# Designing a minibinder against a bacterial GIY-YIG domain

The target is a GIY-YIG domain-containing protein from Bacteria, a member of a fold family best known for DNA-cutting enzymes. The binder is a helical minibinder. Structures and binding outcomes alike are computed here; nothing has been measured in the lab.

Target sequence: MHYVYLLKSEKDGLLYIGYTNDLKRRFAEHNSGLSKATKPRAPFQLVYYEAYKSRADALFREKNLKRYSRSYQELKKRVKGSI

Starting binder sequence: GPERMEYIREVADRLSEIFPELREELERILASYPDDLDAEDFEDVLNYVLQIAAKKIKTKEQAEAFARVKDAVFEEIDRLEQ

Backbone model:
């Protein structure tokens, strides 16, 4: 399965949108400082994920969430209790 | 390489012109990153900086200027992925 996920930084309260095929490993990597981009923002909470059978569908979703405020704001409305 | 961080700093400068109140914060944030970001880290830092700036939009003029920066950033990310 292919995952598109949202983390919330406990330091800045802002979100991180990512893709992975191993959600448990990738979440642990962000929280242990293995990603240069997210290390200064740790720790994170996993607040949402979506699972796709197709890698291409997951990557398309991640791209849309990162690039288009309509997609992003619609998701934030759906999950406002989690963020 | 240092080219990715140089581009990110250029983006932050453009955002600080739209939102002068962000200049010190963006400079501090970017100083915490090394010069050798890979492509994934490059995109992730750009998205973080854009998210910070997006929260400061108050006027139509700011929204339009921000949209031009965001479009340019994603065009550059697409160019580098080819």
């Amino acid at each position: 399965m292919h995952y598109v996920y949202l983390l919330k930084s406990e330091k800045d309260g802002l979100l991180y949108i990512g893709y992975t095929n191993d959600l448990k490993r990738r979440f642990a990597e962000h929280n242990s400082g293995l990603s240069k981009a997210t290390k200064p923002r740790a720790p994170f909470q996993l607040v949402y994920y979506e699972a796709y059978k197709s890698r291409a569908d997951a990557l398309f979703r991640e791209k849309n969430l990162k690039r288009y405020s309509r997609s992003y704001q619609e998701l934030k409305k759906r999950v406002k209790g989690s963020i | 390489g240092p080219e990715r961080m140089e581009y990110i700093r250029e983006v932050a400068d453009r955002l600080s012109e739209i939102f002068p109140e962000l200049r010190e914060e963006l400079e501090r944030i970017l100083a915490s990153y090394p010069d050798d970001l890979d492509a994934e880290d490059f995109e992730d830092v750009l998205n973080y900086v854009l998210q910070i700036a997006a929260k400061k939009i108050k006027t139509k003029e700011q929204a339009e200027a921000f949209a031009r920066v965001k479009d340019a950033v994603f065009e550059e990310i697409d160019r580098l992925e080819q």

The site combines a loop (Ser35, Lys36, Ala37), a strand edge (Leu14, Leu15, Tyr16) and helical residues rich in positive charge (Arg41, Lys66, Arg67). In the starting model, the binder's loop residues Tyr33 to Leu37 sit over the target's Lys36. Its third helix, with Asp41, Asp44, Tyr48 and Gln51, runs along Ala37, Tyr16, Asp12 and the Leu14–Leu15 edge. Its fourth helix brings Lys70, Phe74 and Asp78 to Arg67. Each design below is compared with the running best, which is at first this starting binder.

## D41R + Q51I + F74D

Three contact positions change. Asp41 hydrogen-bonds to the target's Ser35 and the backbone of Ala37, and lies against Lys36. Gln51 hydrogen-bonds to the backbone of Leu15, and Phe74 covers Arg67. The interaction made by this variant is predicted to lose a great deal of strength against the running best, which stays in place. The model gives no trustworthy placement, so new contacts cannot be read. One likely factor is that Arg41 would put positive charge beside Lys36.

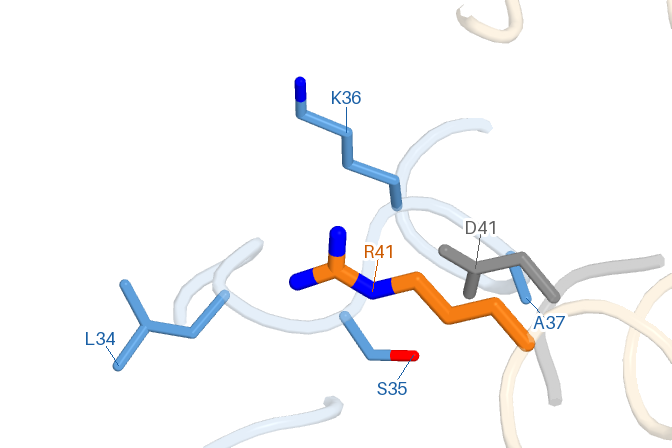
Close-up of D41R, with the old side chain gray, the new one orange and target residues Leu34, Ser35, Lys36 and Ala37 blue. The close-ups each come from a single predicted structure, whose polar contacts are dashed; the discussion ignores those that don't recur across predictions.

## S32Q + N47V

These mutations sit at the rim. Ser32, on helix 2, only grazes the target's Pro40, and Asn47, on helix 3, only grazes Lys66. Predicted target affinity versus the running best: higher. This design becomes the new running best. Gln32 now packs against Pro40, while Val47 rests on Tyr68 and its backbone hydrogen-bonds to that residue. Larger or more greasy side chains probably fill the rim better, though the two mutations cannot be credited separately.

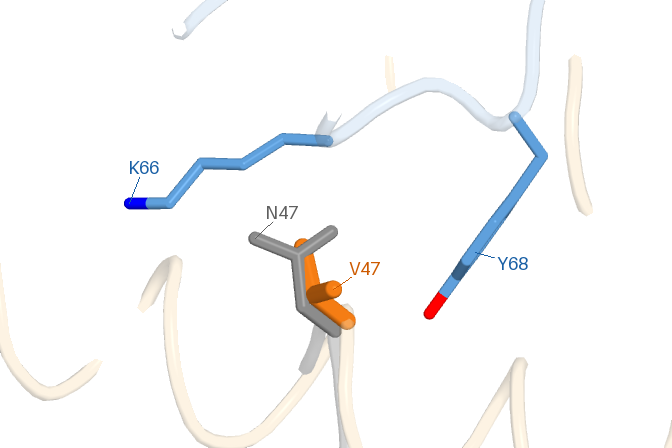
Close-up of N47V near target residues Lys66 and Tyr68.

## E43Y + K70D

Glu43 on helix 3 has only a marginal contact with the target's Lys66, and Lys70 on helix 4 has only marginal ones with Arg67 and Tyr68. My guess is that E43Y + K70D weakens binding severely, so the running best is kept. Yet Tyr43 packs on Lys66 and Asp70 forms a salt bridge with Arg67. Nearby, Asp71 also pairs with Arg67, Ala54 and Phe66 reach Tyr68, and Asp78 loses its salt bridge to Arg67. These contacts do not explain so large a predicted drop.

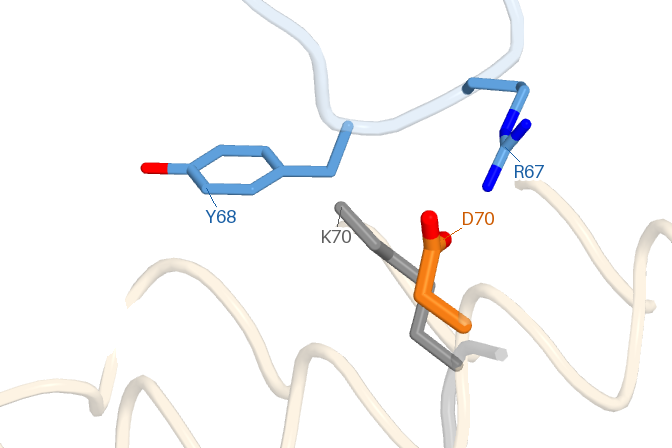
Close-up of K70D near target residues Arg67 and Tyr68.

## Y33L + Q51W

Tyr33 lies in the binder's loop over Lys36, Ala37 and Pro40 and hydrogen-bonds to the backbone of Ala37. Gln51 packs on Leu14 and Tyr68 and hydrogen-bonds to the backbone of Leu15. According to the prediction, the Y33L + Q51W variant binds the target far worse than the running best, which remains unchanged. No reliable pose emerges. Leucine cannot replace tyrosine's side-chain hydrogen bond, and tryptophan is much bulkier than glutamine; either could contribute.

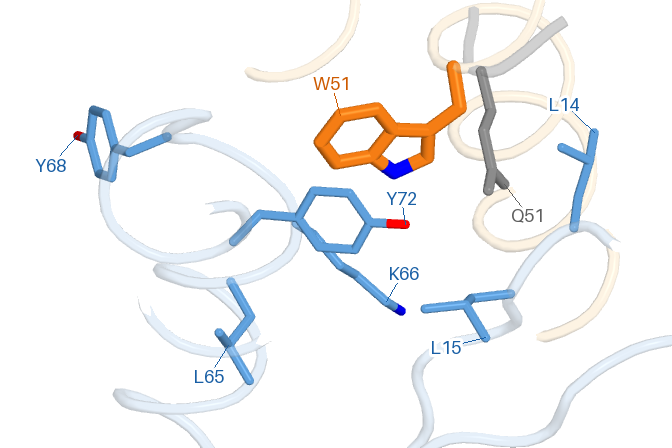
Close-up of Q51W near target residues Leu14, Leu15, Leu65, Lys66, Tyr68 and Tyr72.

## D41T + V45N

Asp41 packs on Lys36 and Ala37 and hydrogen-bonds to the backbone of Ala37. One helical turn on, Val45 also packs on Ala37. The interaction made by the D41T + V45N variant is predicted to lose much of its strength against the running best, which carries on. Thr41 keeps only Ala37, and Asn45 hardly reaches it. Tyr33, Pro34 and Asp36 also lose contacts with Lys36. Probably the loss of negative charge at 41 and of a greasy side chain at 45 both suit this loop poorly.

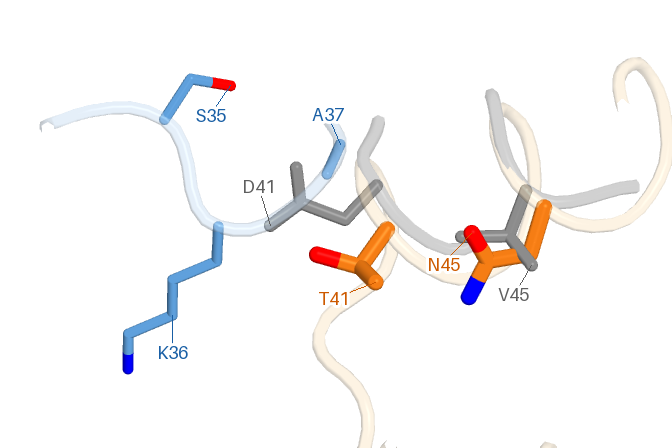
Close-up of D41T and V45N near target residues Ser35, Lys36 and Ala37.

## Y33R + L50V + D78E

Tyr33 covers Lys36, Ala37 and Pro40, with a hydrogen bond to the backbone of Ala37. Leu50 lies at the margin of Tyr68, and Asp78 pairs with Arg67. Predicted target affinity versus the running best: lower, so the running best stands. Arg33 keeps the hydrogen bond and Pro40 but gives up Lys36 and Ala37. Val50 remains marginal, while Glu78 pairs with both Lys63 and Arg67. A plausible cost is the positive charge of Arg33 near Lys36.

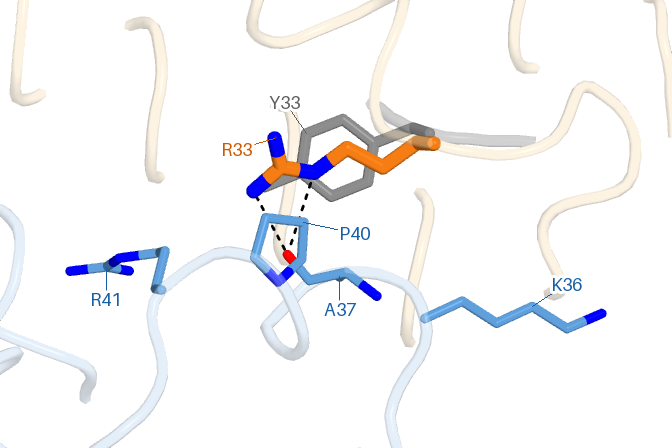
Close-up of Y33R near target residues Lys36, Ala37, Pro40 and Arg41.

## Y48F + F74Y + I77Y

Tyr48, in the middle of helix 3, hydrogen-bonds to the target's Asp12 and packs on Asp12, Leu14 and Arg41. Phe74 packs on Arg67, and Ile77 lies at its edge. My guess is that Y48F + F74Y + I77Y leaves binding about unchanged; the running best is retained. Phe48 loses the hydrogen bond but keeps all the packing. Tyr74 keeps Arg67 and adds a hydrogen bond to the backbone of Lys66, while Tyr77 remains peripheral. The preserved aromatic packing at 48 may account for much of this tolerance.

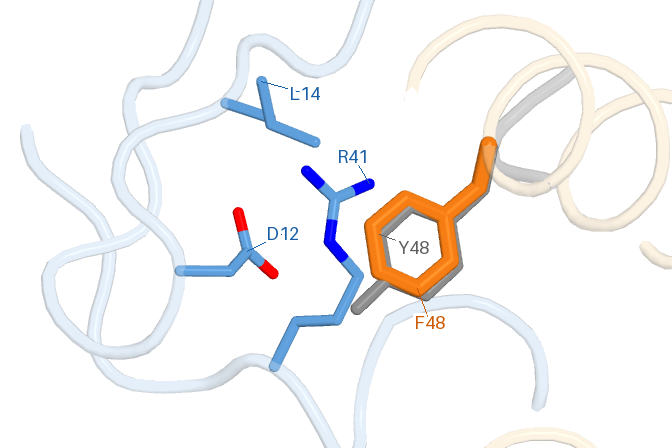
Close-up of Y48F near target residues Asp12, Leu14 and Arg41.

## D44H + Y48P + L50A

Asp44 hydrogen-bonds to Tyr16, packs on Tyr16 and Ala37, and forms a salt bridge with Lys66. Tyr48 holds Asp12, Leu14 and Arg41; Leu50 is marginal at Tyr68. According to the prediction, the D44H + Y48P + L50A variant binds the target far worse than the running best, which is not replaced. The model cannot settle on a pose. Proline disrupts helices, so Pro48 probably disturbs the segment that carries most of the central contacts.

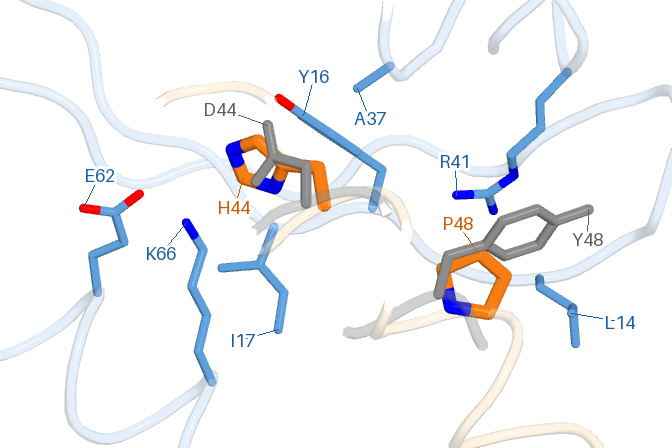
Close-up of D44H and Y48P near target residues Leu14, Tyr16, Ile17, Ala37, Arg41, Glu62 and Lys66.

## Q32Y + Y48E + I77T

Gln32 packs on Pro40, Tyr48 bonds to Asp12 and packs around it, and Ile77 grazes Arg67. The interaction made by the Q32Y + Y48E + I77T variant is predicted to be much weaker than that of the running best, which stays. Again no dependable pose is available. Glu48 would bring negative charge towards Asp12, a likely source of repulsion.

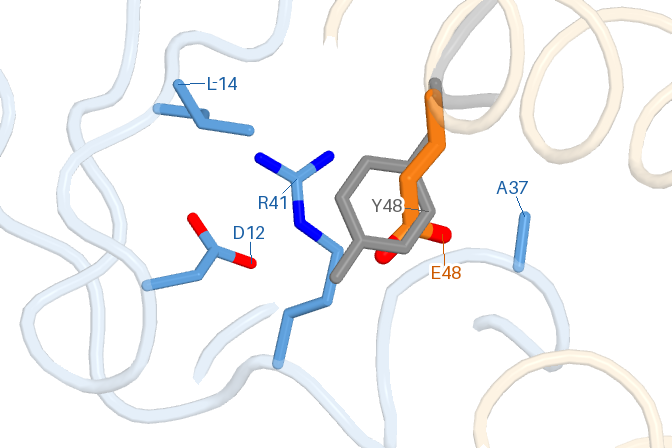
Close-up of Y48E, laid onto the earlier design's pose, near target residues Asp12, Leu14, Ala37 and Arg41.

## Q51Y + F74Q

Gln51 packs on Leu14 and Tyr68 and hydrogen-bonds to the backbone of Leu15; Phe74 packs on Arg67. Predicted target affinity versus the running best: much lower, and the running best holds. Tyr51 moves its packing to Tyr68 and Tyr72, losing Leu14 and the hydrogen bond to Leu15. Gln74 still packs on Arg67. The lost bond at the strand edge is a likely part of the cost.

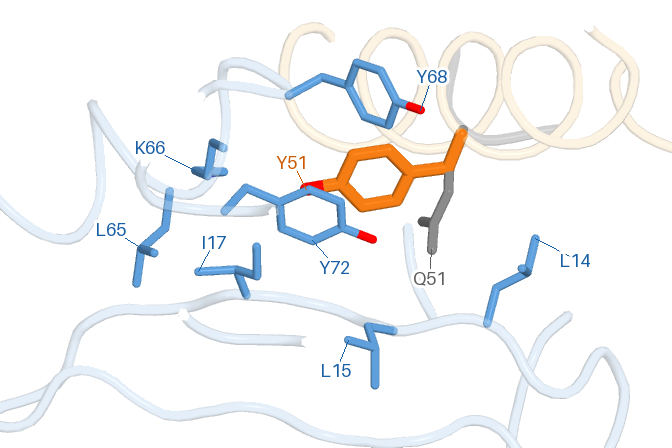
Close-up of Q51Y near target residues Leu14, Leu15, Ile17, Leu65, Lys66, Tyr68 and Tyr72.

## D44E + Y48N

Asp44 joins Tyr16, Ala37 and Lys66, while Tyr48 covers Asp12, Leu14 and Arg41. My guess is that D44E + Y48N weakens binding severely, leaving the running best as it was. Glu44 keeps its packing and the salt bridge with Lys66, but loses the hydrogen bond to Tyr16 and comes close to the target's like-charged Glu62. Asn48 retains only Arg41. Asparagine is smaller and lacks an aromatic ring, which probably leaves this spot poorly filled.

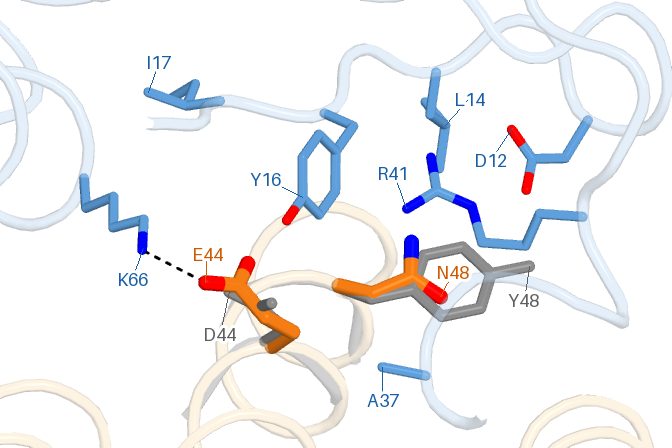
Close-up of D44E and Y48N near target residues Asp12, Leu14, Tyr16, Ile17, Ala37, Arg41 and Lys66.

## Q51L + K70D + F74Y

Gln51 makes its Leu14, Tyr68 and Leu15-backbone contacts, Lys70 sits loosely by Arg67 and Tyr68, and Phe74 packs on Arg67. According to the prediction, the Q51L + K70D + F74Y variant binds the target far worse than the running best, which is kept. Leu51 has only fleeting contacts and Asp70 has none that last. Tyr74 packs on Arg67 and hydrogen-bonds to the backbone of Lys66. Leucine's inability to hydrogen-bond through its side chain may be part of the problem.

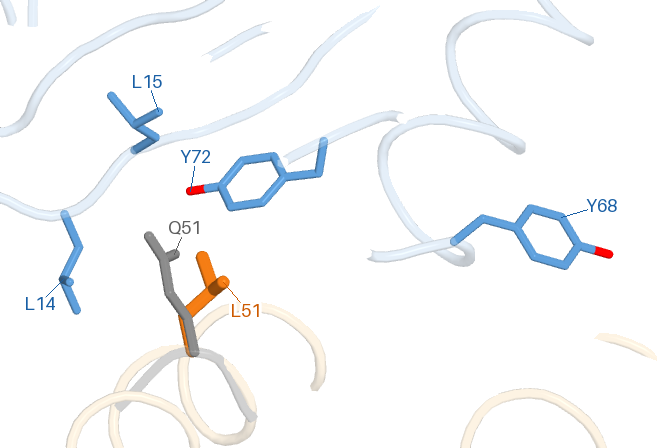
Close-up of Q51L near target residues Leu14, Leu15, Tyr68 and Tyr72.

## D36E + D44N + V69I

Asp36 forms a salt bridge with Lys36, and its backbone hydrogen-bonds to the same residue. Asp44 bonds to Tyr16, pairs with Lys66 and packs on Ala37; Val69 has no lasting target contact. The interaction made by this variant is predicted to lose strength against the running best, which remains. Glu36 barely meets Lys36. Asn44 hydrogen-bonds to Tyr16 and Lys66 but leaves Ala37, and Ile69 still touches nothing. Neutral asparagine cannot form a salt bridge with Lys66, a likely contributor.

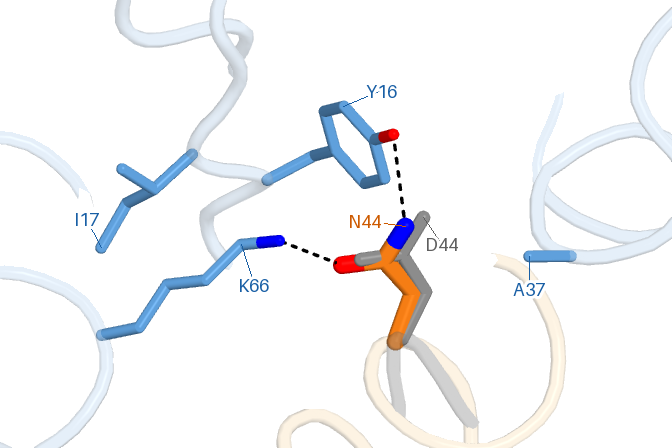
Close-up of D44N near target residues Tyr16, Ile17, Ala37 and Lys66.

## I8L + F42M + L46A

None of these three residues, on helices 1 and 3, has a lasting contact with the target. Predicted target affinity versus the running best: higher. This design becomes the new running best. The new side chains do not touch the target either, and the model even loses the Glu40–Arg26 salt bridge and Asp41's contacts with Lys36 and the Ala37 backbone. The contacts therefore do not explain the gain; an effect within the binder itself is possible.

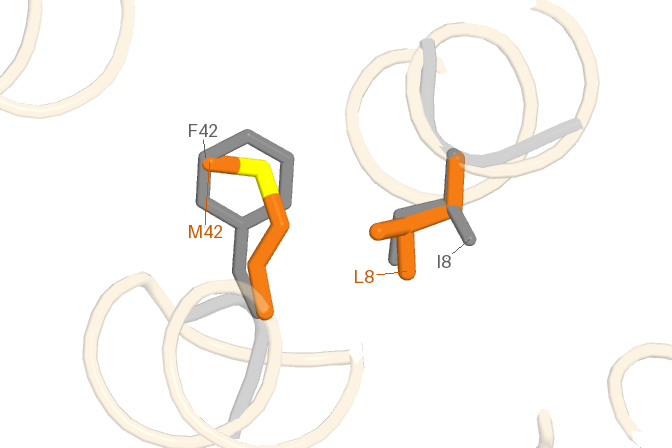
Close-up of I8L and F42M, with no target residue close enough to be drawn.

## D44N + F74L

Asp44 still bonds to Tyr16, packs on Tyr16 and Ala37, and pairs with Lys66; Phe74 packs on Arg67. My guess is that D44N + F74L weakens binding, so the running best is unchanged. Asn44 hydrogen-bonds to Tyr16 and Lys66 but gives up Ala37, while Leu74 stays on Arg67. Val47 shifts from Lys66 to Tyr68, Gln51 gains Leu14, and Lys70 no longer packs on Arg67. Losing the negative charge opposite Lys66 is again a plausible cause.

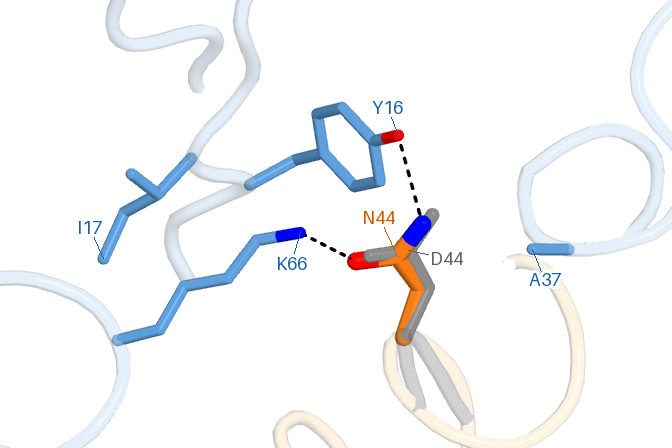
Close-up of D44N near target residues Tyr16, Ile17, Ala37 and Lys66.

## D41E + Y48R

Asp41 now packs only on Ala37, and Tyr48 bonds to Asp12 and covers Leu14 and Arg41. According to the prediction, the D41E + Y48R variant binds the target worse than the running best, which stays. Glu41 reaches both Lys36 and Ala37, and Arg48 forms a salt bridge with Asp12. But Arg48 also lies near the like-charged Arg41 and loses Leu14. Elsewhere, Glu43 pairs with Arg67 and Gln51 loses its bond to Leu15. Repulsion at Arg41 may offset the new salt bridge.

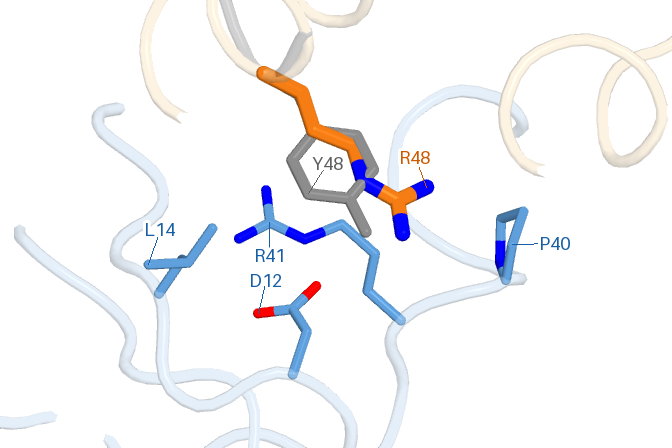
Close-up of Y48R near target residues Asp12, Leu14, Pro40 and Arg41.

## Q32E + D36R + E43F

Gln32 packs on Pro40, Asp36 pairs with Lys36, and Glu43 is marginal at Lys66 and Arg67. The interaction made by the Q32E + D36R + E43F variant is predicted to lose a great deal of strength against the running best, which is retained. Glu32 keeps Pro40 and gains a salt bridge with Lys11, but Arg36 barely touches Lys36 and Phe43 has no steady contact. Placing Arg36 opposite Lys36 swaps attraction for repulsion, the likeliest liability.

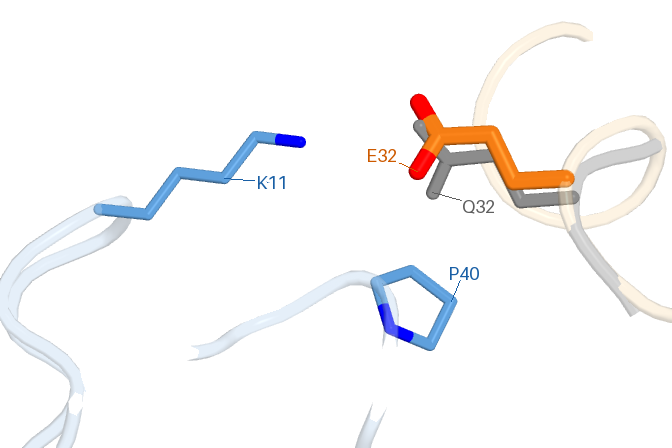
Close-up of Q32E near target residues Lys11 and Pro40.

## The final design

The overall best is the design that carries S32Q + N47V and I8L + F42M + L46A together. It is predicted to bind better than the starting binder, and its modelled interface is confident.

Final binder sequence: GPERMEYLREVADRLSEIFPELREELERILAQYPDDLDAEDMEDVAVYVLQIAAKKIKTKEQAEAFARVKDAVFEEIDRLEQ

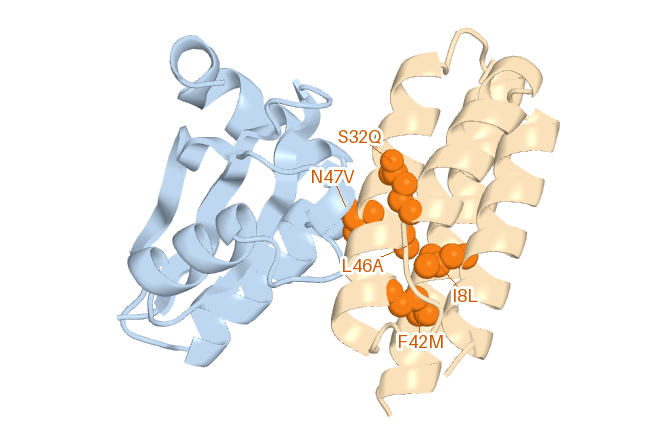
The whole final complex, with the target pale blue, the binder pale orange and the side chains that differ from the start shown as orange spheres.

## What this target wants from a binder

The predictions favor negative charge facing the target's basic patches. Asp36 and Asp41 suit the Lys36 loop, and Asp44 suits Tyr16 and Lys66. Every replacement tried at these positions belongs to a weaker predicted design, including glutamate, so size seems to matter as well as charge. All of them came with other mutations, so the individual costs remain uncertain.

Position 48 favors an aromatic ring over Asp12, Leu14 and Arg41. Phenylalanine appears in a design predicted to match the running best, whereas proline, glutamate, asparagine and arginine all appear in weaker ones. At 51, glutamine is favored for its hydrogen bond to the Leu15 backbone; isoleucine, leucine, tryptophan and tyrosine all accompany large predicted losses. Tyr33 is best kept over the loop, since leucine and arginine both come with losses.

Position 74 looks more forgiving: tyrosine is compatible with unchanged predicted binding, at least alongside Y48F and I77Y. At the rim, Gln32 and Val47 are favored as a pair. Aspartate at 70 is best avoided, since it appears only in much weaker designs, though never alone. Finally, I8L + F42M + L46A shows that residues away from the interface deserve attention too, even when the contacts cannot say why.